# A nanobody at the surface of a peptidylprolyl isomerase

The nanobody covered a patch of its target, a peptidylprolyl isomerase, where aromatic side chains on β-strands lay between glycine-containing loops. This surface offered hydrophobic groups to pack against, backbone groups for hydrogen bonding and several charges. Every structure described here was predicted, and every verdict on binding was computed from those structures rather than measured.

Target sequence: MGVTKETITPGNGTNYPKPGDTVTMHYTGTLENGKKFDSSRDRNEYFVTKIGVGKVIKGWDEGVPQMSLGERAKLTITPDYGYGAAGVGNGLIPGNATLIFDVELIKIN

Starting nanobody: EVQLVESGGGLVQAGGSLRLSCVASGIFDFHRAMAWYRQPPGNERDWVATILSDETSYADSVKGRFTVSRDNAKNTLYLQMNSLEPEDTATYYCWDYLDEIWGQGTLVTVSS

Predicted complex (target, then binder):
């Protein structure tokens, strides 16, 4: 249950975000069937947030701190660490969906 | 704990416009999924619109008339309502999909 990380491109292996840090990232989110539901890359706009403090889904709050600076990784997030049984909108994200994020950690603070 | 506060409701004539606001307090980032719902008098809450990042979706009954948007610097979600009809009369609520919390609601009354 939760989040698993699969490294695509290694980071520096030394600098990891801590709770409350501001992280700058790119991401692409897909459902298990490959359908894309969100991407910062499509917007050509970095996503900046505080991590580990409940601003984002739990899968990110627990998964992103496992990434080192410069790392690109696939995060596979169980529904309870995502949007749960309810999902989002009128089927934008179905209920009980596993979420898959291709995440790149570009900057810490 | 995050709290949501809606405002901007009021009495408006049919054909008019209103903009509702939903201000979040606490640790909050409107890049996560948010929605507007409404509860007409004597009825259940109906979904109105959802925003996830830049992706939006709307109930058929409001499509083309209502626009959801956000201002992250102000921690505020907006619902722009144009071409209002008496059937749009309801208490409007914002909803946070992540924490599963409701605001207190703001009443919109559209007179004929």
């Amino acid at each position: 249950m939760g989040v698993t990380k699969e490294t695509i491109t290694p980071g520096n292996g030394t600098n990891y975000p801590k709770p409350g840090d501001t992280v700058t990232m790119h991401y692409t989110g897909t459902l298990e069937n490959g359908k894309k539901f969100d991407s910062s890359r499509d917007r050509n706009e970095y996503f900046v947030t505080k991590i580990g403090v409940g601003k984002v889904i739990k899968g990110w709050d627990e998964g992103v701190p496992q990434m080192s600076l410069g790392e690109r990784a696939k995060l596979t997030i169980t529904p309870d660490y995502g949007y749960g049984a309810a999902g989002v909108g009128n089927g934008l994200i179905p209920g009980n969906a596993t979420l898959i994020f291709d995440v790149e950690l570009i900057k810490i603070n | 704990e995050v709290q949501l506060v809606e405002s901007g409701g009021g009495l408006v004539q049919a054909g008019g416009s209103l903009r509702l606001s939903c201000v979040a307090s606490g640790i909050f980032d409107f890049h996560r999924a948010m929605a507007w719902y409404r509860q007409p008098p004597g009825n259940e809450r109906d979904w109105v619109a959802t925003i996830l990042s830049d992706e939006t979706s709307y109930a058929d009954s409001v499509k083309g008339r209502f626009t959801v948007s956000r201002d992250n610097a102000k921690n505020t979600l907006y619902l722009q309502m144009n071409s209002l009809e008496p059937e749009d009369t309801a208490t409007y609520y914002c909803w946070d999909y992540l924490d599963e919390i409701w605001g207190q609601g703001t009443l919109v009354t559209v007179s004929s």

Residues are numbered sequentially along each chain, not by an antibody scheme. At the start, the binder's CDR1 loop lay against target F47, G54 and K55, while CDR2 met target F37, D38 and R43. In CDR3, binder Y97 touched target Y83, V88 and G89, and binder L98 rested on target V56 and I57. Each design was made from, and compared with, the best one so far, called the baseline.

## Contacts with the target's loops

Design 1, F28L+R32K, left predicted affinity about the same. Binder F28 had only grazed target K55, whereas binder R32 had hydrogen-bonded to the backbone of target G54. Neither new residue made a steady contact, and binder D29 lost its contacts too, although binder S53 gained a hydrogen bond to target R43. Either the losses mattered little or the gains offset them. The starting nanobody remained the baseline.

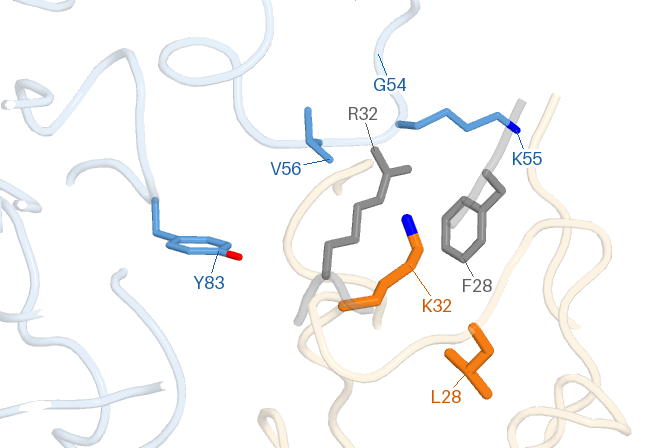
F28L+R32K is shown near target G54, K55 and V56, with old side chains gray, new ones orange and target residues blue. These views use one predicted model apiece and draw its polar contacts as dashes; the description keeps to bonds found in a majority of the models.

Design 2, Y97G, was far less likely to bind, by the model. The tyrosine had packed against target Y83 and V88 and hydrogen-bonded to the G89 backbone. With glycine, the binder could not be placed reliably. Removing the side chain probably cost those contacts and made CDR3 more flexible.

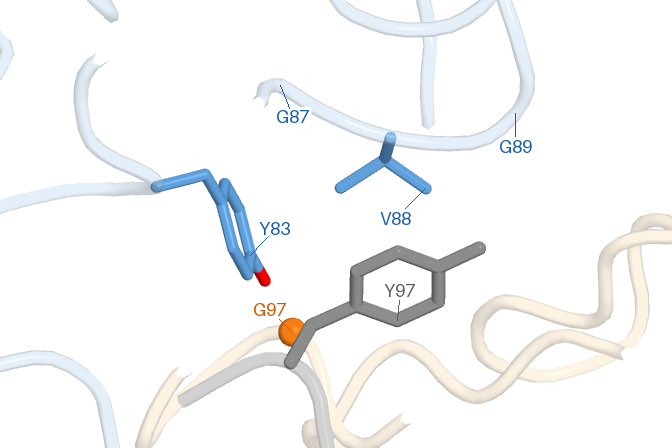
Y97G is shown beside target Y83, G87, V88 and G89.

Design 3, E55R, was expected to enhance affinity and became the baseline. The CDR2 glutamate had scarcely reached target F37 and L92, but arginine packed against both. Nearby, binder S57 gained contacts with target G89 and L92, while binder L52 shifted from target L92 to V88. Arginine's long side chain can cover hydrophobic surface, which apparently outweighed placing a positive charge near target K35.

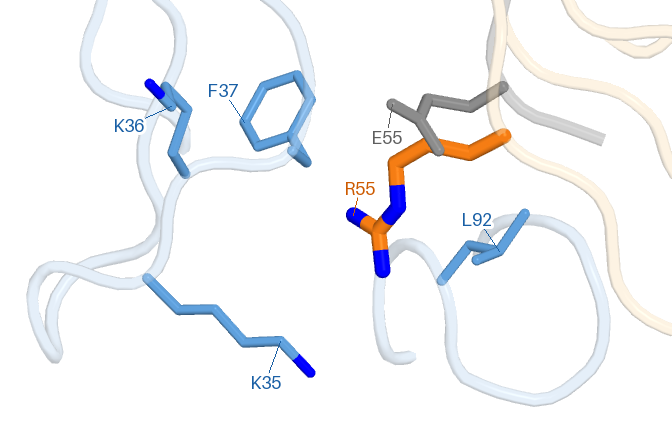
E55R is shown with target K35, K36, F37 and L92.

## CDR1 and CDR3 around target F47 and K55

Design 4, D29W+H31D+T50R+Y97L, was greatly inferior by the score. Binder D29 and H31 had rested on target F47, binder T50 on target G89, and binder Y97 on target V88. No dependable pose emerged for the variant. Added bulk, charges near nonpolar surface and loss of the tyrosine's hydrogen bond were all plausible causes that could not be separated.

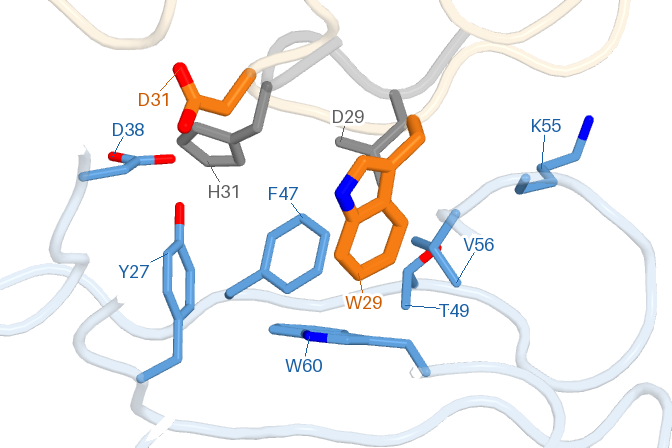
D29W+H31D is laid onto the earlier design's pose, near target F47, T49, K55 and W60.

Design 5, L98D, was expected to reduce affinity sharply. Leucine had packed against target K55, V56 and I57, and with aspartate the binder's placement became uncertain. Despite the nearby lysine, a carboxylate probably suited this spot poorly, since it would have to shed water against two aliphatic side chains.

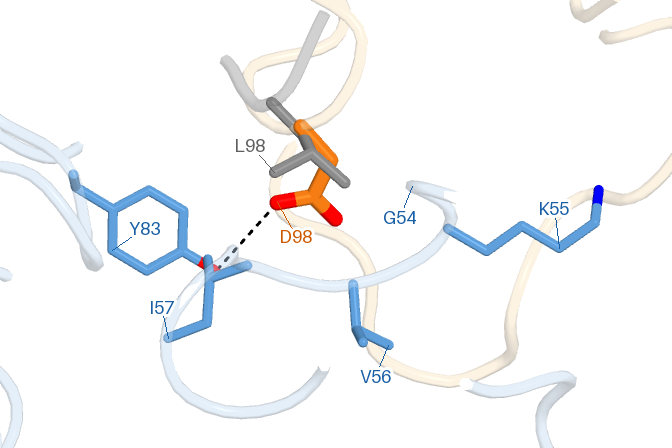
L98D is shown against target K55, V56, I57 and Y83.

Design 6, I27D+A33P, was superior by the score, and both replacements joined E55R in the baseline. Binder I27 had packed against target K55, and D27 formed a salt bridge with it instead. Binder A33 had touched target V88, whereas P33 reached both Y83 and V88. Charge pairing and a proline ring that could stiffen the backbone both offered explanations, but neither was tested alone.

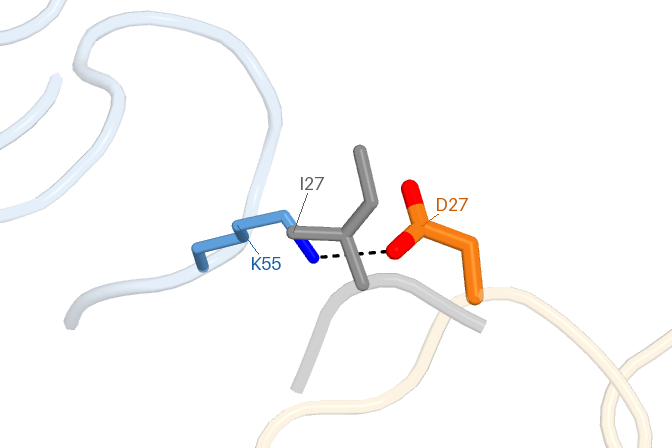
I27D is shown beside target K55, with the old binder laid onto the new pose.

## The target surface from Y83 to I93

Design 7, Y97V, made binding much less likely, by the model. Tyrosine had packed against target V88 and bonded to the G89 backbone, while valine only brushed Y83, G87 and V88. The short, branched side chain seemed to lack both the reach and the polar group for this loop.

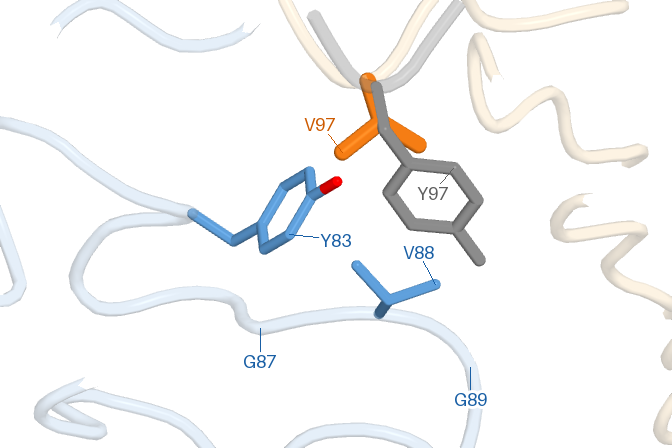
Y97V is shown near target Y83, G87, V88 and G89.

Design 8, L52I+S53H+S57T+Y97D, was far inferior by the score. Binder L52 had nestled against target V88, L92 and I93, binder S53 had hydrogen-bonded to target D38, and binder S57 had touched target L92. The variant gave no trustworthy pose from which to read new contacts. Losing Y97 might have been enough, given the earlier single replacements there.

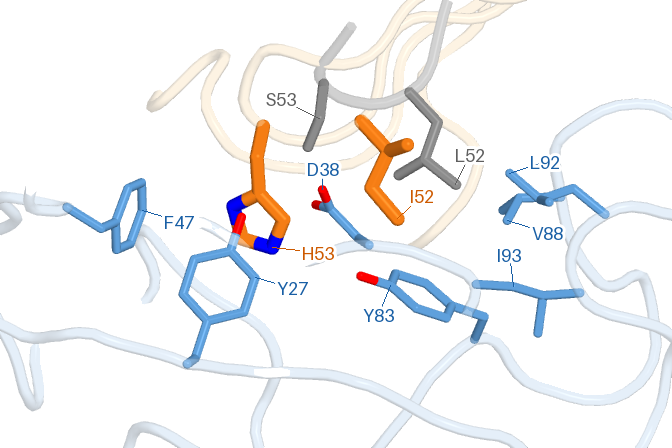
L52I+S53H is shown among target D38, V88, L92 and I93.

Design 9, D27I+R32K+P33A+Y97Q, was expected to reduce affinity greatly. The two reversions removed the salt bridge to target K55 and the proline's contact with target Y83, while binder K32 sat near the like charge of K55. Glutamine exchanged the tyrosine's contacts for a hydrogen bond to the backbone of target G87. The decline could not be assigned to any one replacement.

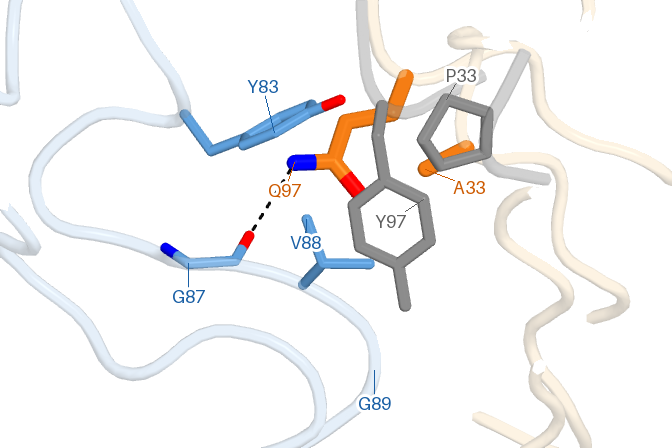
P33A+Y97Q is shown with target Y83, G87, V88 and G89.

Design 10, L52F+S57T+Y97S+L98I, was much less likely to bind, by the model. Binder F52 kept the leucine's partners and added target F37 and D38. However, binder T57 no longer packed against target L92, binder I98 lost target K55, and binder S97 merely skimmed target Y83 and V88 without a hydrogen bond. Broader packing at position 52 evidently did not rescue the combination.

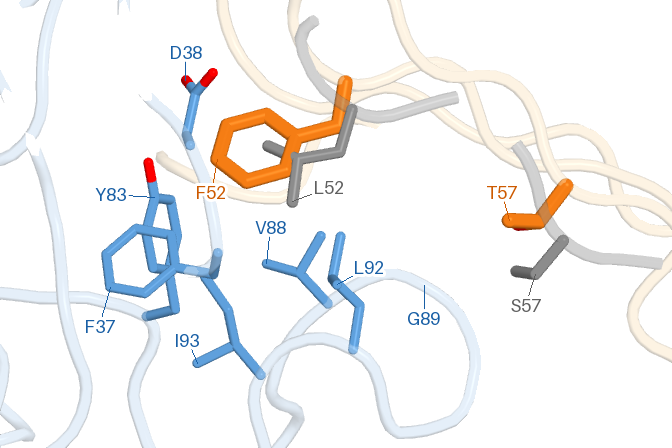
L52F+S57T is shown near target F37, D38, V88, L92 and I93.

Design 11, Y97T, was markedly inferior by the score. Threonine gave up the contacts with target V88 and G89 and hardly reached G87. Although it carried a hydroxyl, as tyrosine did, that group probably sat too close to the binder's backbone to span the gap.

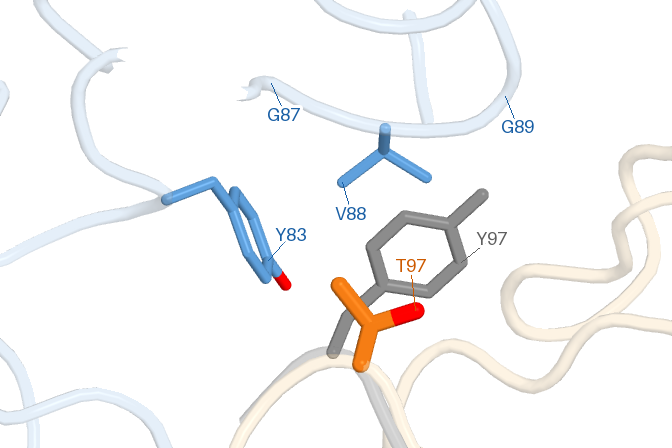
Y97T is shown beside target Y83, G87, V88 and G89.

Design 12, Y97F, was expected to reduce affinity by a wide margin. Phenylalanine still packed against target V88 and also touched G89, but the hydrogen bond to the G89 backbone disappeared. Because the two side chains differ only by a hydroxyl, this was the clearest suggestion that packing alone was insufficient at position 97.

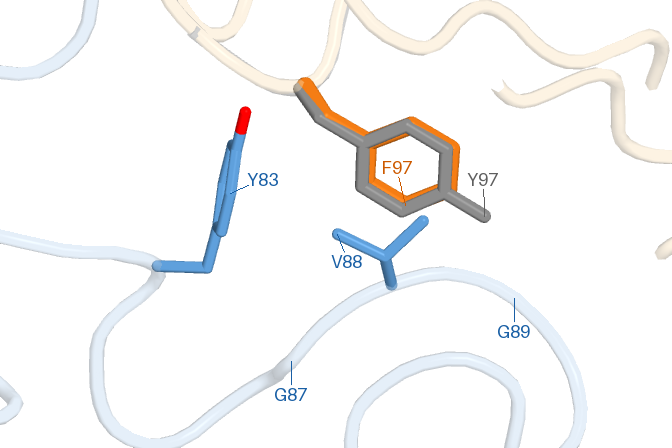
Y97F is shown against target Y83, G87, V88 and G89.

## CDR1 and its neighbours on the aromatic surface

Design 13, D29N+F30Y+H31M+Y97Q, was expected to enhance affinity greatly and replaced design 6 as the baseline. Binder D29 had only grazed target K55, and binder F30 and H31 had lacked steady contacts. Now N29 touched target F47 and bonded to the K55 backbone, while Y30 lay against target R43 and F47. M31 settled among target F47, V56, I57, W60 and F101, and its backbone hydrogen-bonded to target Y83.

Binder Q97 traded the tyrosine's contacts for a bond to the target G87 backbone, and binder D27 lost its salt bridge. Flexible, nonpolar methionine filling a hydrophobic pocket was an attractive explanation for the gain, though no design isolated it. Since Y97Q had also appeared in design 9, glutamine did not determine the outcome by itself.

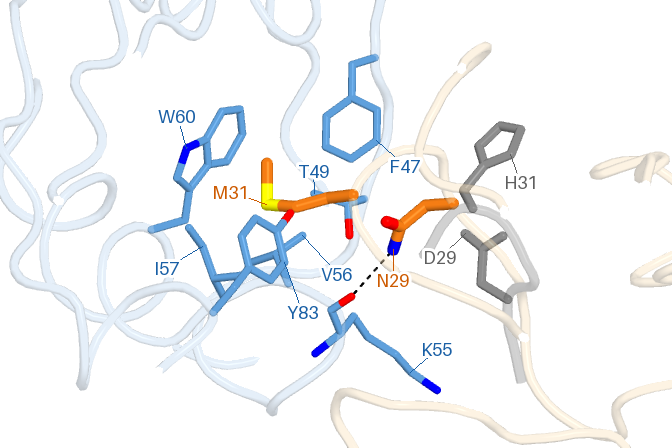
D29N+H31M is shown with target F47, K55, V56, I57, W60 and Y83, with the old binder laid onto the new pose.

Design 14, Y30M+M31F+P33L+T50H, made binding far less likely, by the model. The replacements altered the residues facing target R43, the hydrophobic pocket, target Y83 and V88, and target G89, and no reliable pose remained. Larger side chains at binder positions 31, 33 and 50 may have crowded the interface, but there were no new contacts to confirm this.

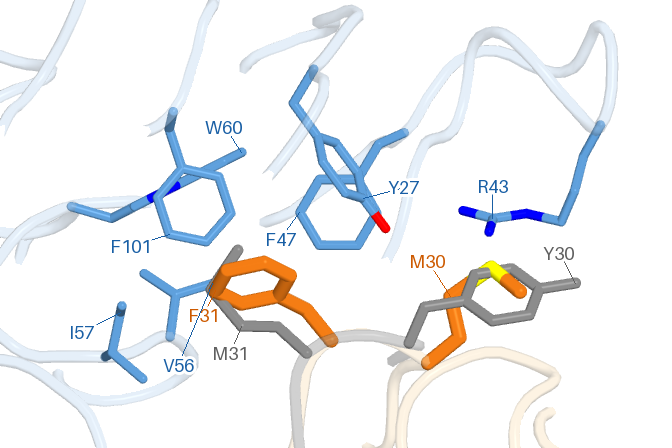
Y30M+M31F is shown among target R43, F47, V56, W60 and F101.

Design 15, N29S+Q97L, proved far inferior by the score. Serine kept the contact with target F47 but lost the bond to the K55 backbone. Leucine lost the bond to target G87 and made only glancing contacts around it. Each replacement thus removed a hydrogen bond to the target's backbone, and either loss could have mattered.

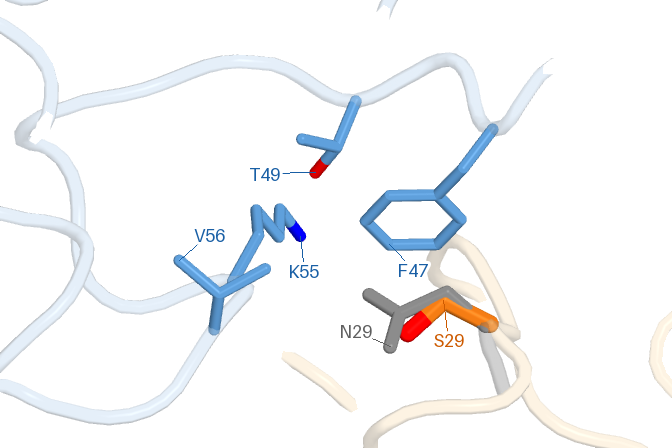
N29S is shown near target F47, T49, K55 and V56.

Design 16, Y30F+L52N, was expected to reduce affinity. Binder F30 retained target R43 but lost F47, while binder N52 retained target V88 but lost Y83 and I93. Thinner packing at either site was a likely cause, with polar asparagine a poor match for leucine's hydrophobic surroundings.

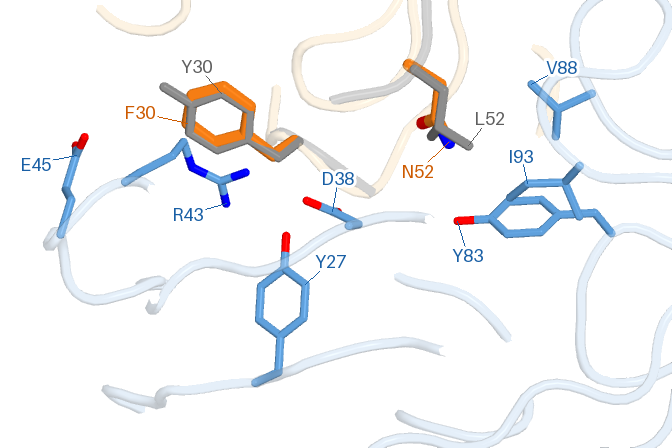
Y30F+L52N is shown with target R43, Y83, V88 and I93.

## The whole interface

Design 13 was the best overall, far superior to the start by the score and with a confidently predicted interface. It carried I27D+D29N+F30Y+H31M+A33P+E55R+Y97Q.

Final sequence: EVQLVESGGGLVQAGGSLRLSCVASGDFNYMRPMAWYRQPPGNERDWVATILSDRTSYADSVKGRFTVSRDNAKNTLYLQMNSLEPEDTATYYCWDQLDEIWGQGTLVTVSS

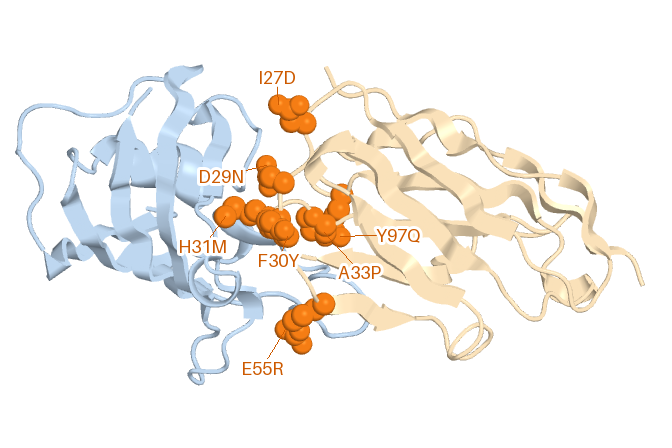
The final complex is shown with the target pale blue, the binder pale orange and side chains that differ from the start as orange spheres.

The predictions favored a hydrophobic centre ringed by hydrogen bonds. In CDR1, they preferred a combination of methionine at 31 in the pocket lined by target W60 and F101, tyrosine at 30 on target R43 and F47, and proline at 33 on target Y83 and V88. Binder N29 and R32 supplied bonds to the target backbone around G54 and K55. Elsewhere, they favored leucines at binder positions 52 and 98, a long arginine at 55 over target L92, and polar S53 and D54 facing target D38 and R43.

At binder position 97, they favored a side chain long and polar enough to bond to the target loop's backbone: tyrosine, or glutamine alongside the remodelled CDR1. They disfavored short or purely nonpolar residues at 97, a negative charge at 98 and, less certainly because other replacements accompanied them, a polar residue at 52 or a bulky one at 50.